User: The target is a DUF4287 domain-containing protein.

Target sequence: MSASRVMAPEPPADGAKPKGPASYFASIEKTYGRPVQEWLDLAGERLDEHPHMQVVSWLKSEHGMGHGHANAIVAYVRQARA

Starting antibody Fv, numbered sequentially along each chain: VH: EVQLVQSGAEVKKPGESLKISCKGSGYDFGYPTLGWVRQMPGKGLEWMGIIYLYYLDARYSPSFQGQVTISADKSITTAYLQWSSLKASDTAMYYCARLPPLSENHYWGQGTLVTVSS VL: DIVMTQTPLSSPVTLGQPASISCRSSQSLVLFEGDTALSWLQQRPGQPPRLLIYDASKRGSGVPDRFSGSGAGTDFTLKISRVEAEDVGVYYCMQLTGGQATFGGGTKVEIK

Predicted starting complex, target first:
């Protein structure tokens, strides 16, 4: 059974900058061209079978994400599922 | 290891349709991002576009928007490049590639030579 | 669109001598936290391209240490310290950001 889908956060209504891992999401979309929701879904599937560090390493090696970006995606999914 | 294997060479006439393929295989391949690159005879590399295999969304280079269709079947990790009506100027080598921007894990297919002549 | 301008177009070199290839981007390629989205590719005659250098200066696995990349921002250089016969081919700089790649025009390295 896959864990529940983690949804990307709504942009803050007041224009405030997101905090925590979500603070990386604008730069993630700009850098890779792939929507954050796709990254969250991809990481969520990997996290069903693999621990945090393995998913971070996989995002870096197979998808070319920078370390801070990869960690932010995985951390967000895990925090939302906690 | 990880491989991108492309369909065989094609000899076609102007006006004919064509669909060529690129199949990825290997451990932990996942839902890759696959791109297409054209190389006309004696010329450099040209980016055509990319497909993200998770939701099958394609993004085209402006020069190729409306000229080709990029699609995929994510269940077999296969991307496709397709023409509805070939022109002689489509004669080229076509490569598929996985080109992660900050990783050494680049993979290139062997290329598919497409020859379009009367 | 980011334009990649590569010089020279052709580099005939005596065996054992160095070669130097320049690439200039129309925009900075520096990414989040200082990573640089610049790669160098080698295409030997009759073969697909292969990666030599990523992140501007890091050699890919199996790439001989006679290949080195340098530069930052918009100006980049690939150097071959001692050209060998197997180094004949065309070299491309490349960037990939936002799901769009751009290649330099290529530099043909050949033995004179």
């Amino acid at each position: 059974m896959s864990a529940s889908r983690v949804m990307a956060p709504e942009p803050p209504a007041d224009g405030a900058k997101p905090k925590g891992p979500a603070s990386y999401f604008a730069s993630i979309e700009k850098t890779y061209g792939r929507p954050v929701q796709e990254w969250l879904d991809l990481a969520g599937e990997r996290l069903d079978e693999h621990p945090h560090m393995q998913v971070v390493s996989w995002l870096k090696s197979e998808h070319g994400m920078g370390h801070g970006h990869a960690n932010a995606i995985v951390a967000y999914v895990r925090q939302a599922r906690a | 290891e990880v491989q991108l294997v492309q369909s065989g060479a094609e000899v076609k006439k102007p006006g004919e349709s064509l669909k060529i393929s690129c199949k990825g295989s290997g451990y932990d391949f996942g839902y890759p991002t696959l791109g297409w690159v054209r190389q006309m005879p004696g010329k450099g590399l040209e980016w055509m576009g990319i497909i993200y295999l998770y939701y099958l969304d394609a993004r085209y280079s402006p020069s190729f928007q409306g000229q080709v269709t990029i699609s995929a079947d994510k269940s077999i990790t296969t991307a496709y490049l397709q023409w509805s009506s070939l022109k002689a100027s489509d004669t080229a080598m076509y490569y598929c590639a996985r080109l992660p921007p900050l990783s050494e894990n680049h993979y290139w297919g062997q290329g598919t030579l497409v020859t379009v002549s009367s | 669109d980011i334009v990649m301008t590569q010089t020279p177009l052709s580099s005939p070199v005596t065996l054992g001598q160095p070669a130097s290839i320049s690439c200039r981007s129309s925009q900075s390629l520096v990414l989040f936290e200082g990573d640089t989205a610049l790669s160098w590719l080698q295409q030997r005659p009759g073969q697909p391209p292969r990666l030599l250098i990523y992140d501007a200066s890091k050699r890919g696995s199996g790439v001989p240490d006679r290949f080195s990349g340098s530069g930052a921002g918009t100006d980049f250089t690939l150097k071959i310290s001692r050209v060998e016969a197997e180094d004949v081919g065309v070299y491309y700089c490349m960037q990939l950001t936002g799901g769009q790649a751009t290649f330099g025009g290529g530099t043909k390295v050949e033995i004179k």

Reply: All structures and binding changes here are computed predictions, not laboratory measurements.

User: Can the mutant with heavy-chain Ser103 to Tyr and Tyr107 to Asp out-bind our reference, the starting design?

Reply: No, it is predicted to fall far short. Tyrosine still rests against target Ser61 but loses serine's hydrogen bond to that backbone. Position 107 gives up only a glancing contact with target Glu62. Elsewhere, hydrogen bonds to target Arg5 and Arg34 disappear.

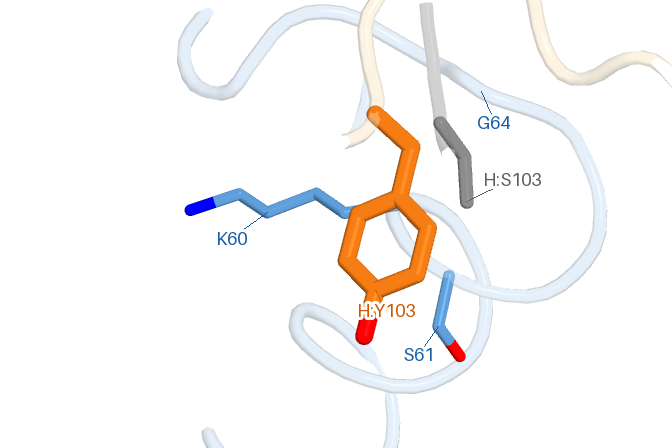
Heavy-chain Ser103 to Tyr, old side chain gray and new orange, with target Lys60, Ser61 and Gly64 in blue. Each close-up shows one of several predicted models, with close polar atoms joined by dashes; only those that persist from model to model count as bonds in the text.

User: Do heavy-chain Tyr52 to Val and light-chain Glu33 to Arg make a better binder?

Reply: No, a much worse one is predicted. Tyr52 lies against target Arg34 and hydrogen-bonds to the target's Tyr32 backbone, while Glu33 only grazes the surface. Valine may be too short to replace the ring, but the mutant cannot be placed reliably.

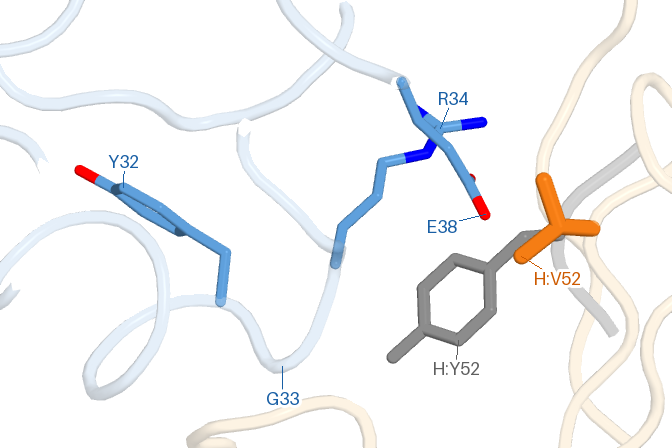
Heavy-chain Tyr52 to Val, overlaid on the reference pose, with target Tyr32 and Arg34.

User: Do heavy-chain Tyr54 to Arg and Pro101 to Tyr enhance affinity?

Reply: No, predicted affinity is greatly diminished. Arg54 forms salt bridges with target Asp41 and Glu45 but abandons target Leu42. Tyr101 gains a hydrogen bond to the target's Tyr32 backbone as heavy-chain Tyr52 loses its own. The new charge pairs apparently cannot repay the losses.

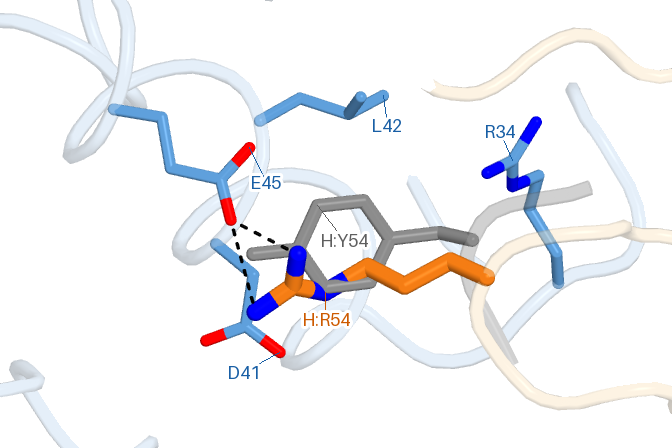
Heavy-chain Tyr54 to Arg, with target Asp41, Leu42 and Glu45.

User: Tighter or looser binding after heavy-chain Pro100 to Ala and light-chain Phe32 to Lys?

Reply: Far looser, by prediction. In the reference, Pro100 meets target His63, and Phe32 meets target Tyr24 and His69. Removing both rings plausibly costs packing, though no dependable pose emerges to show it.

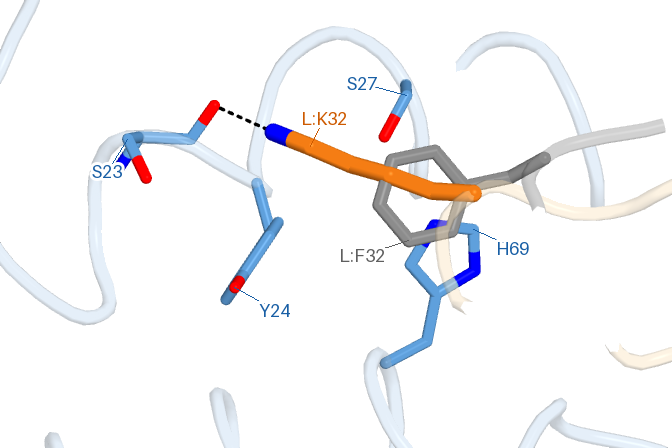
Light-chain Phe32 to Lys, with target Tyr24 and His69.

User: Could heavy-chain Tyr52 to Glu and Arg59 to His weaken the interaction?

Reply: Yes, severe weakening is expected, and the pose is uncertain. The original side chains hydrogen-bond to the target backbone at Tyr32 and Gly33. Shorter replacements may not reach, and glutamate could repel target Glu38.

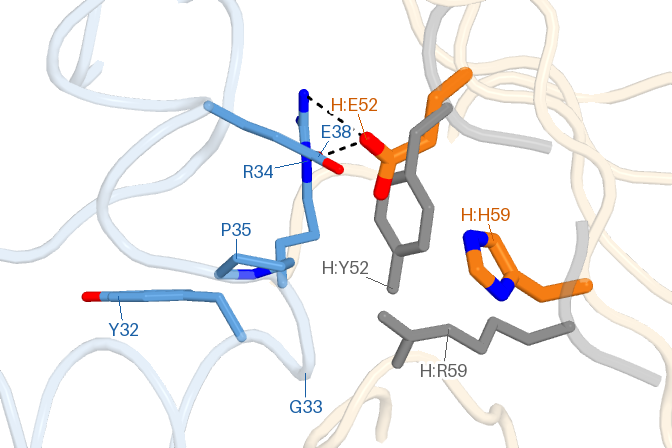
Heavy-chain Tyr52 to Glu and Arg59 to His, with target Tyr32, Gly33 and Glu38.

User: Can the mutant with heavy-chain Tyr55 to Ser and light-chain Phe32 to Trp out-bind the reference?

Reply: No, its modelled binding falls far short, without a trustworthy pose. Serine probably cannot reproduce Tyr55's packing against target Glu38 or its hydrogen bonds to target Arg5 and Asp41. Tryptophan may crowd phenylalanine's place beside target Tyr24.

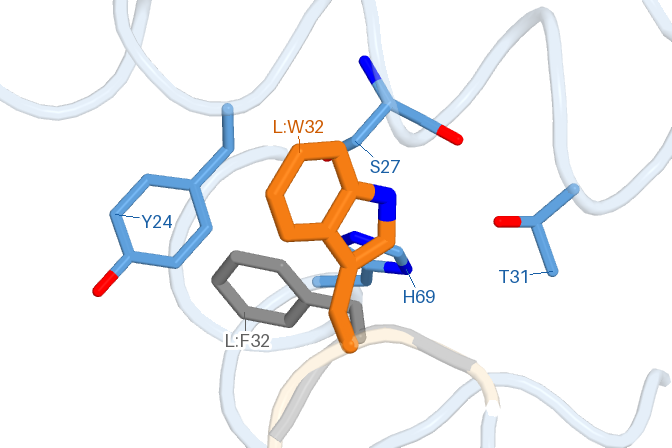
Light-chain Phe32 to Trp, overlaid on the reference pose, with target Tyr24 and His69.

User: Do heavy-chain Tyr52 to Ala and light-chain Gly99 to Ile improve the binder?

Reply: No, it is predicted to be far worse. Alanine removes the ring lying against target Arg34, and isoleucine adds bulk where glycine skims target Tyr32 and Gly33. Either could hurt, and the mutant's placement is unresolved.

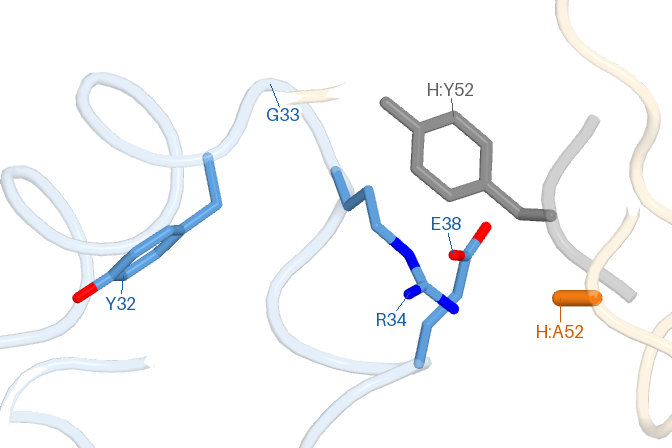
Heavy-chain Tyr52 to Ala, with target Tyr32, Gly33 and Arg34.

User: Is affinity enhanced by heavy-chain Arg59 to Leu and Pro100 to Asp?

Reply: No, computed affinity drops sharply. Leucine cannot make arginine's hydrogen bond to the target's Gly33 backbone. Aspartate replaces proline's contact with target His63 with a charge that may repel target Glu62, though there is no reliable structure to check.

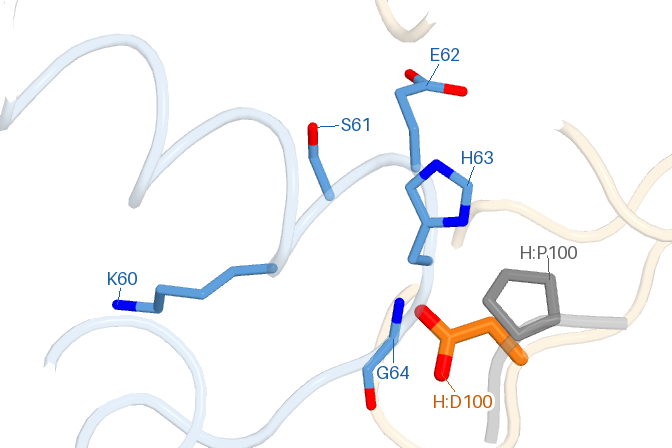
Heavy-chain Pro100 to Asp, overlaid on the reference pose, with target Glu62 and His63.

User: Tighter or looser after heavy-chain Tyr52 to Phe and Pro101 to Leu?

Reply: Neither, really: predicted binding is similar, so the reference stays. Phe52 loses the hydroxyl's hydrogen bond but lies against target Arg34 and Glu38, suggesting the ring matters more. Leu101 keeps target Tyr32 and releases target Gly64, which gains a possibly compensating backbone hydrogen bond with heavy-chain Leu102.

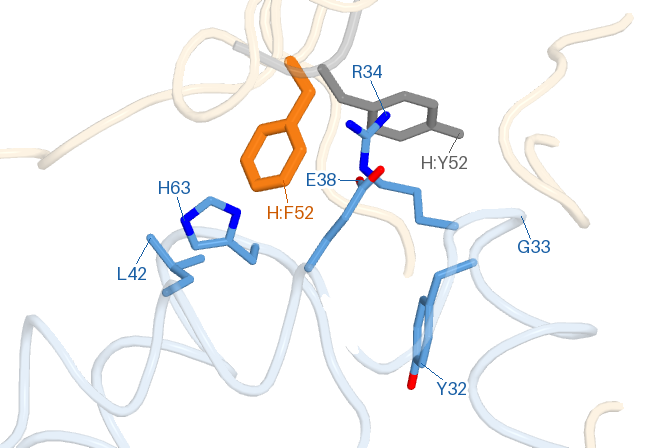
Heavy-chain Tyr52 to Phe, with target Tyr32, Arg34 and Glu38.

User: Could heavy-chain Ser103 to Lys and Tyr107 to Asn weaken binding?

Reply: Yes, a large loss is predicted, with no settled pose. Ser103 hydrogen-bonds to the target's Ser61 backbone, whereas Tyr107 merely brushes target Glu62. Position 103 may need a small side chain, but both mutants there also change 107.

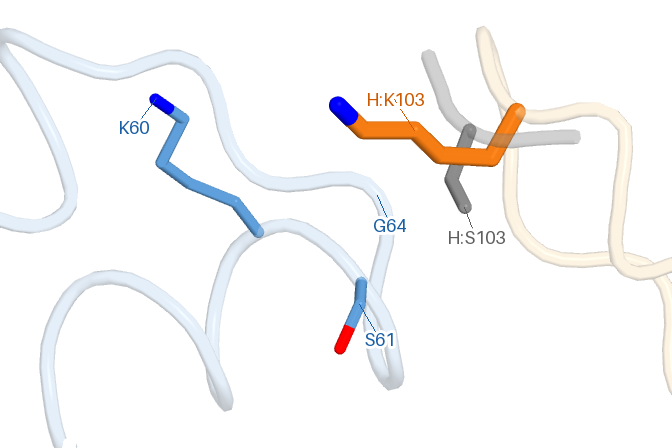
Heavy-chain Ser103 to Lys, with target Lys60, Ser61 and Gly64.

User: Can heavy-chain Tyr52 to Ser with Pro101 to Asn beat the reference?

Reply: No, it is expected to fall short. Ser52 trades tyrosine's contacts for a hydrogen bond to target Glu38, and Asn101 loses proline's hold on target Tyr32 and Gly64. Small polar groups seem poor substitutes for that packing.

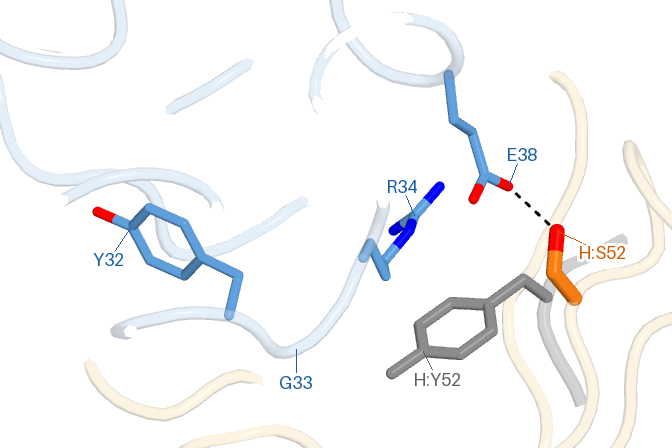
Heavy-chain Tyr52 to Ser, with target Arg34 and Glu38.

User: Do heavy-chain Tyr52 to Phe and Tyr54 to Leu make a better binder?

Reply: Yes, they are predicted to, and this mutant becomes the reference. Phe52 keeps a ring against target Arg34. Leu54 leaves target Asp41 and Glu45 to sit against Glu38 and Leu42, plausibly a good nonpolar fit. Light-chain Gly99 gains a backbone hydrogen bond with target Tyr32, perhaps replacing the one lost at heavy-chain 52. Neither swap is tested alone.

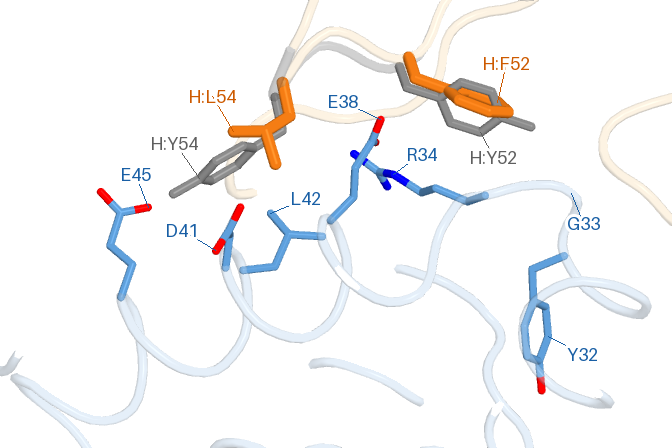
Heavy-chain Tyr52 to Phe and Tyr54 to Leu, with target Arg34, Glu38 and Leu42.

User: Do heavy-chain Arg98 to Gln and Asn105 to Thr enhance affinity over this reference?

Reply: No, modelled affinity is much diminished. Gln98 keeps the hydrogen bond to the target's Glu62 backbone but lacks arginine's packing and complementary charge. Thr105 loses asparagine's hydrogen bonds to target Ser61 and Glu62. This polar patch appears to be an anchor.

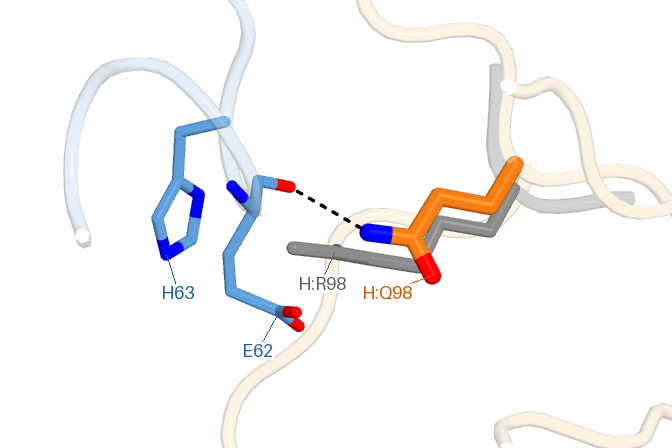
Heavy-chain Arg98 to Gln, with target Glu62 and His63.

User: Tighter or looser after heavy-chain Tyr31 to Lys and Pro100 to Leu?

Reply: Tighter, by prediction, so both swaps join the reference. Lys31 retains contact with target Leu42 and adds a salt bridge to target Glu45. Leu100 covers target Glu62, His63 and Gly64, where proline met only His63. Light-chain Glu33 also gains a hydrogen bond to the target's Gly68 backbone. Both charge pairing and broader packing may contribute.

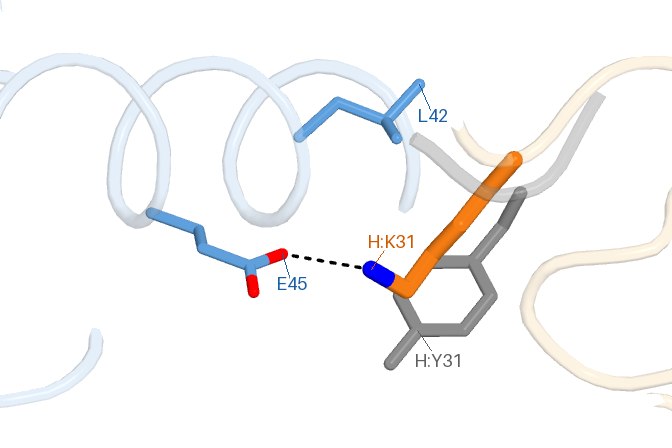
Heavy-chain Tyr31 to Lys, with target Leu42 and Glu45.

User: Could heavy-chain Leu54 to Ile and light-chain Phe32 to Leu weaken the interaction?

Reply: Yes, weaker binding is expected. Ile54 still touches target Glu38 and Leu42. Leu32 keeps target Tyr24 while exchanging target Ser27 for Gly68 and His69. These contacts do not explain the decline.

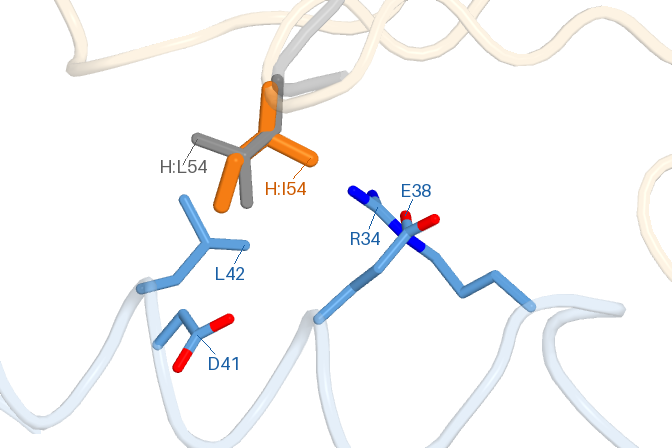
Heavy-chain Leu54 to Ile, with target Glu38 and Leu42.

User: Can the mutant with heavy-chain Leu54 to Asp and Tyr55 to Phe out-bind the reference?

Reply: No, predicted binding falls far short. Asp54 pairs with target Arg46 but sits near the like charge of target Glu45, while Phe55 loses the hydrogen bond to target Asp41. The antibody shifts and heavy-chain Lys31 loses its salt bridge, which new contacts from heavy-chain Phe29 apparently cannot offset.

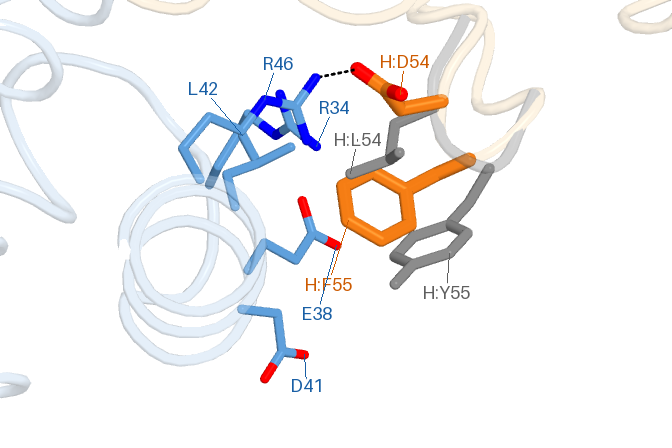
Heavy-chain Leu54 to Asp and Tyr55 to Phe, with the reference overlaid on the mutant's pose beside target Asp41, Leu42 and Arg46.

User: Do heavy-chain Pro101 to Leu and light-chain Glu33 to Asp make a better binder?

Reply: No, a far worse one is predicted. Leu101 again loses target Gly64, and the shorter Asp33 loses the hydrogen bond to target Gly68. Contacts with target Ser61 also thin out. Leu101 appeared earlier in a tie, so the light-chain swap or the changed surroundings may be responsible.

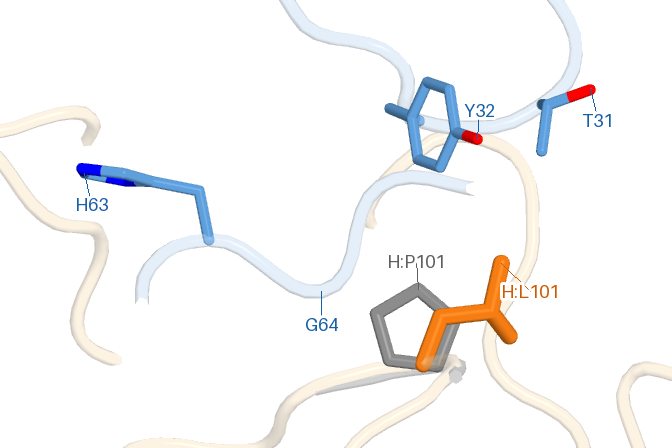
Heavy-chain Pro101 to Leu, with target Tyr32 and Gly64.

User: Which design is best overall?

Reply: The one carrying heavy-chain Tyr31 to Lys, Tyr52 to Phe, Tyr54 to Leu and Pro100 to Leu. It is predicted to bind better than the start, with moderate confidence in its interface.

Its sequence: VH: EVQLVQSGAEVKKPGESLKISCKGSGYDFGKPTLGWVRQMPGKGLEWMGIIFLLYLDARYSPSFQGQVTISADKSITTAYLQWSSLKASDTAMYYCARLLPLSENHYWGQGTLVTVSS VL: DIVMTQTPLSSPVTLGQPASISCRSSQSLVLFEGDTALSWLQQRPGQPPRLLIYDASKRGSGVPDRFSGSGAGTDFTLKISRVEAEDVGVYYCMQLTGGQATFGGGTKVEIK

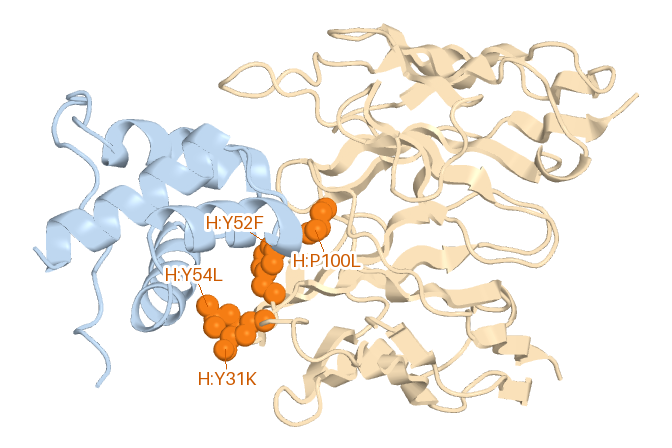
The whole final complex, target pale blue and antibody pale orange, with changed side chains as orange spheres.

User: What does this target want from a binder?

Reply: Since the swaps come in pairs, individual preferences are inferences. On the heavy chain, the predictions favor an aromatic ring at 52 against target Arg34, leucine at 54 against target Leu42, lysine at 31 reaching target Glu45, and Tyr55 bonding to target Asp41. They favor nonpolar packing from heavy-chain Leu100 and Pro101 around target His63 and Gly64, with heavy-chain Arg98, Ser103 and Asn105 holding target Ser61 and Glu62. They also favor keeping heavy-chain Arg59 and light-chain Glu33, which reach the target backbone, and light-chain Phe32 against target Tyr24.

They disfavor small or acidic side chains at heavy-chain 52, either charge at 54, alanine or aspartate at 100, and bulk at 103. A new salt bridge looks useful when the surrounding packing is preserved.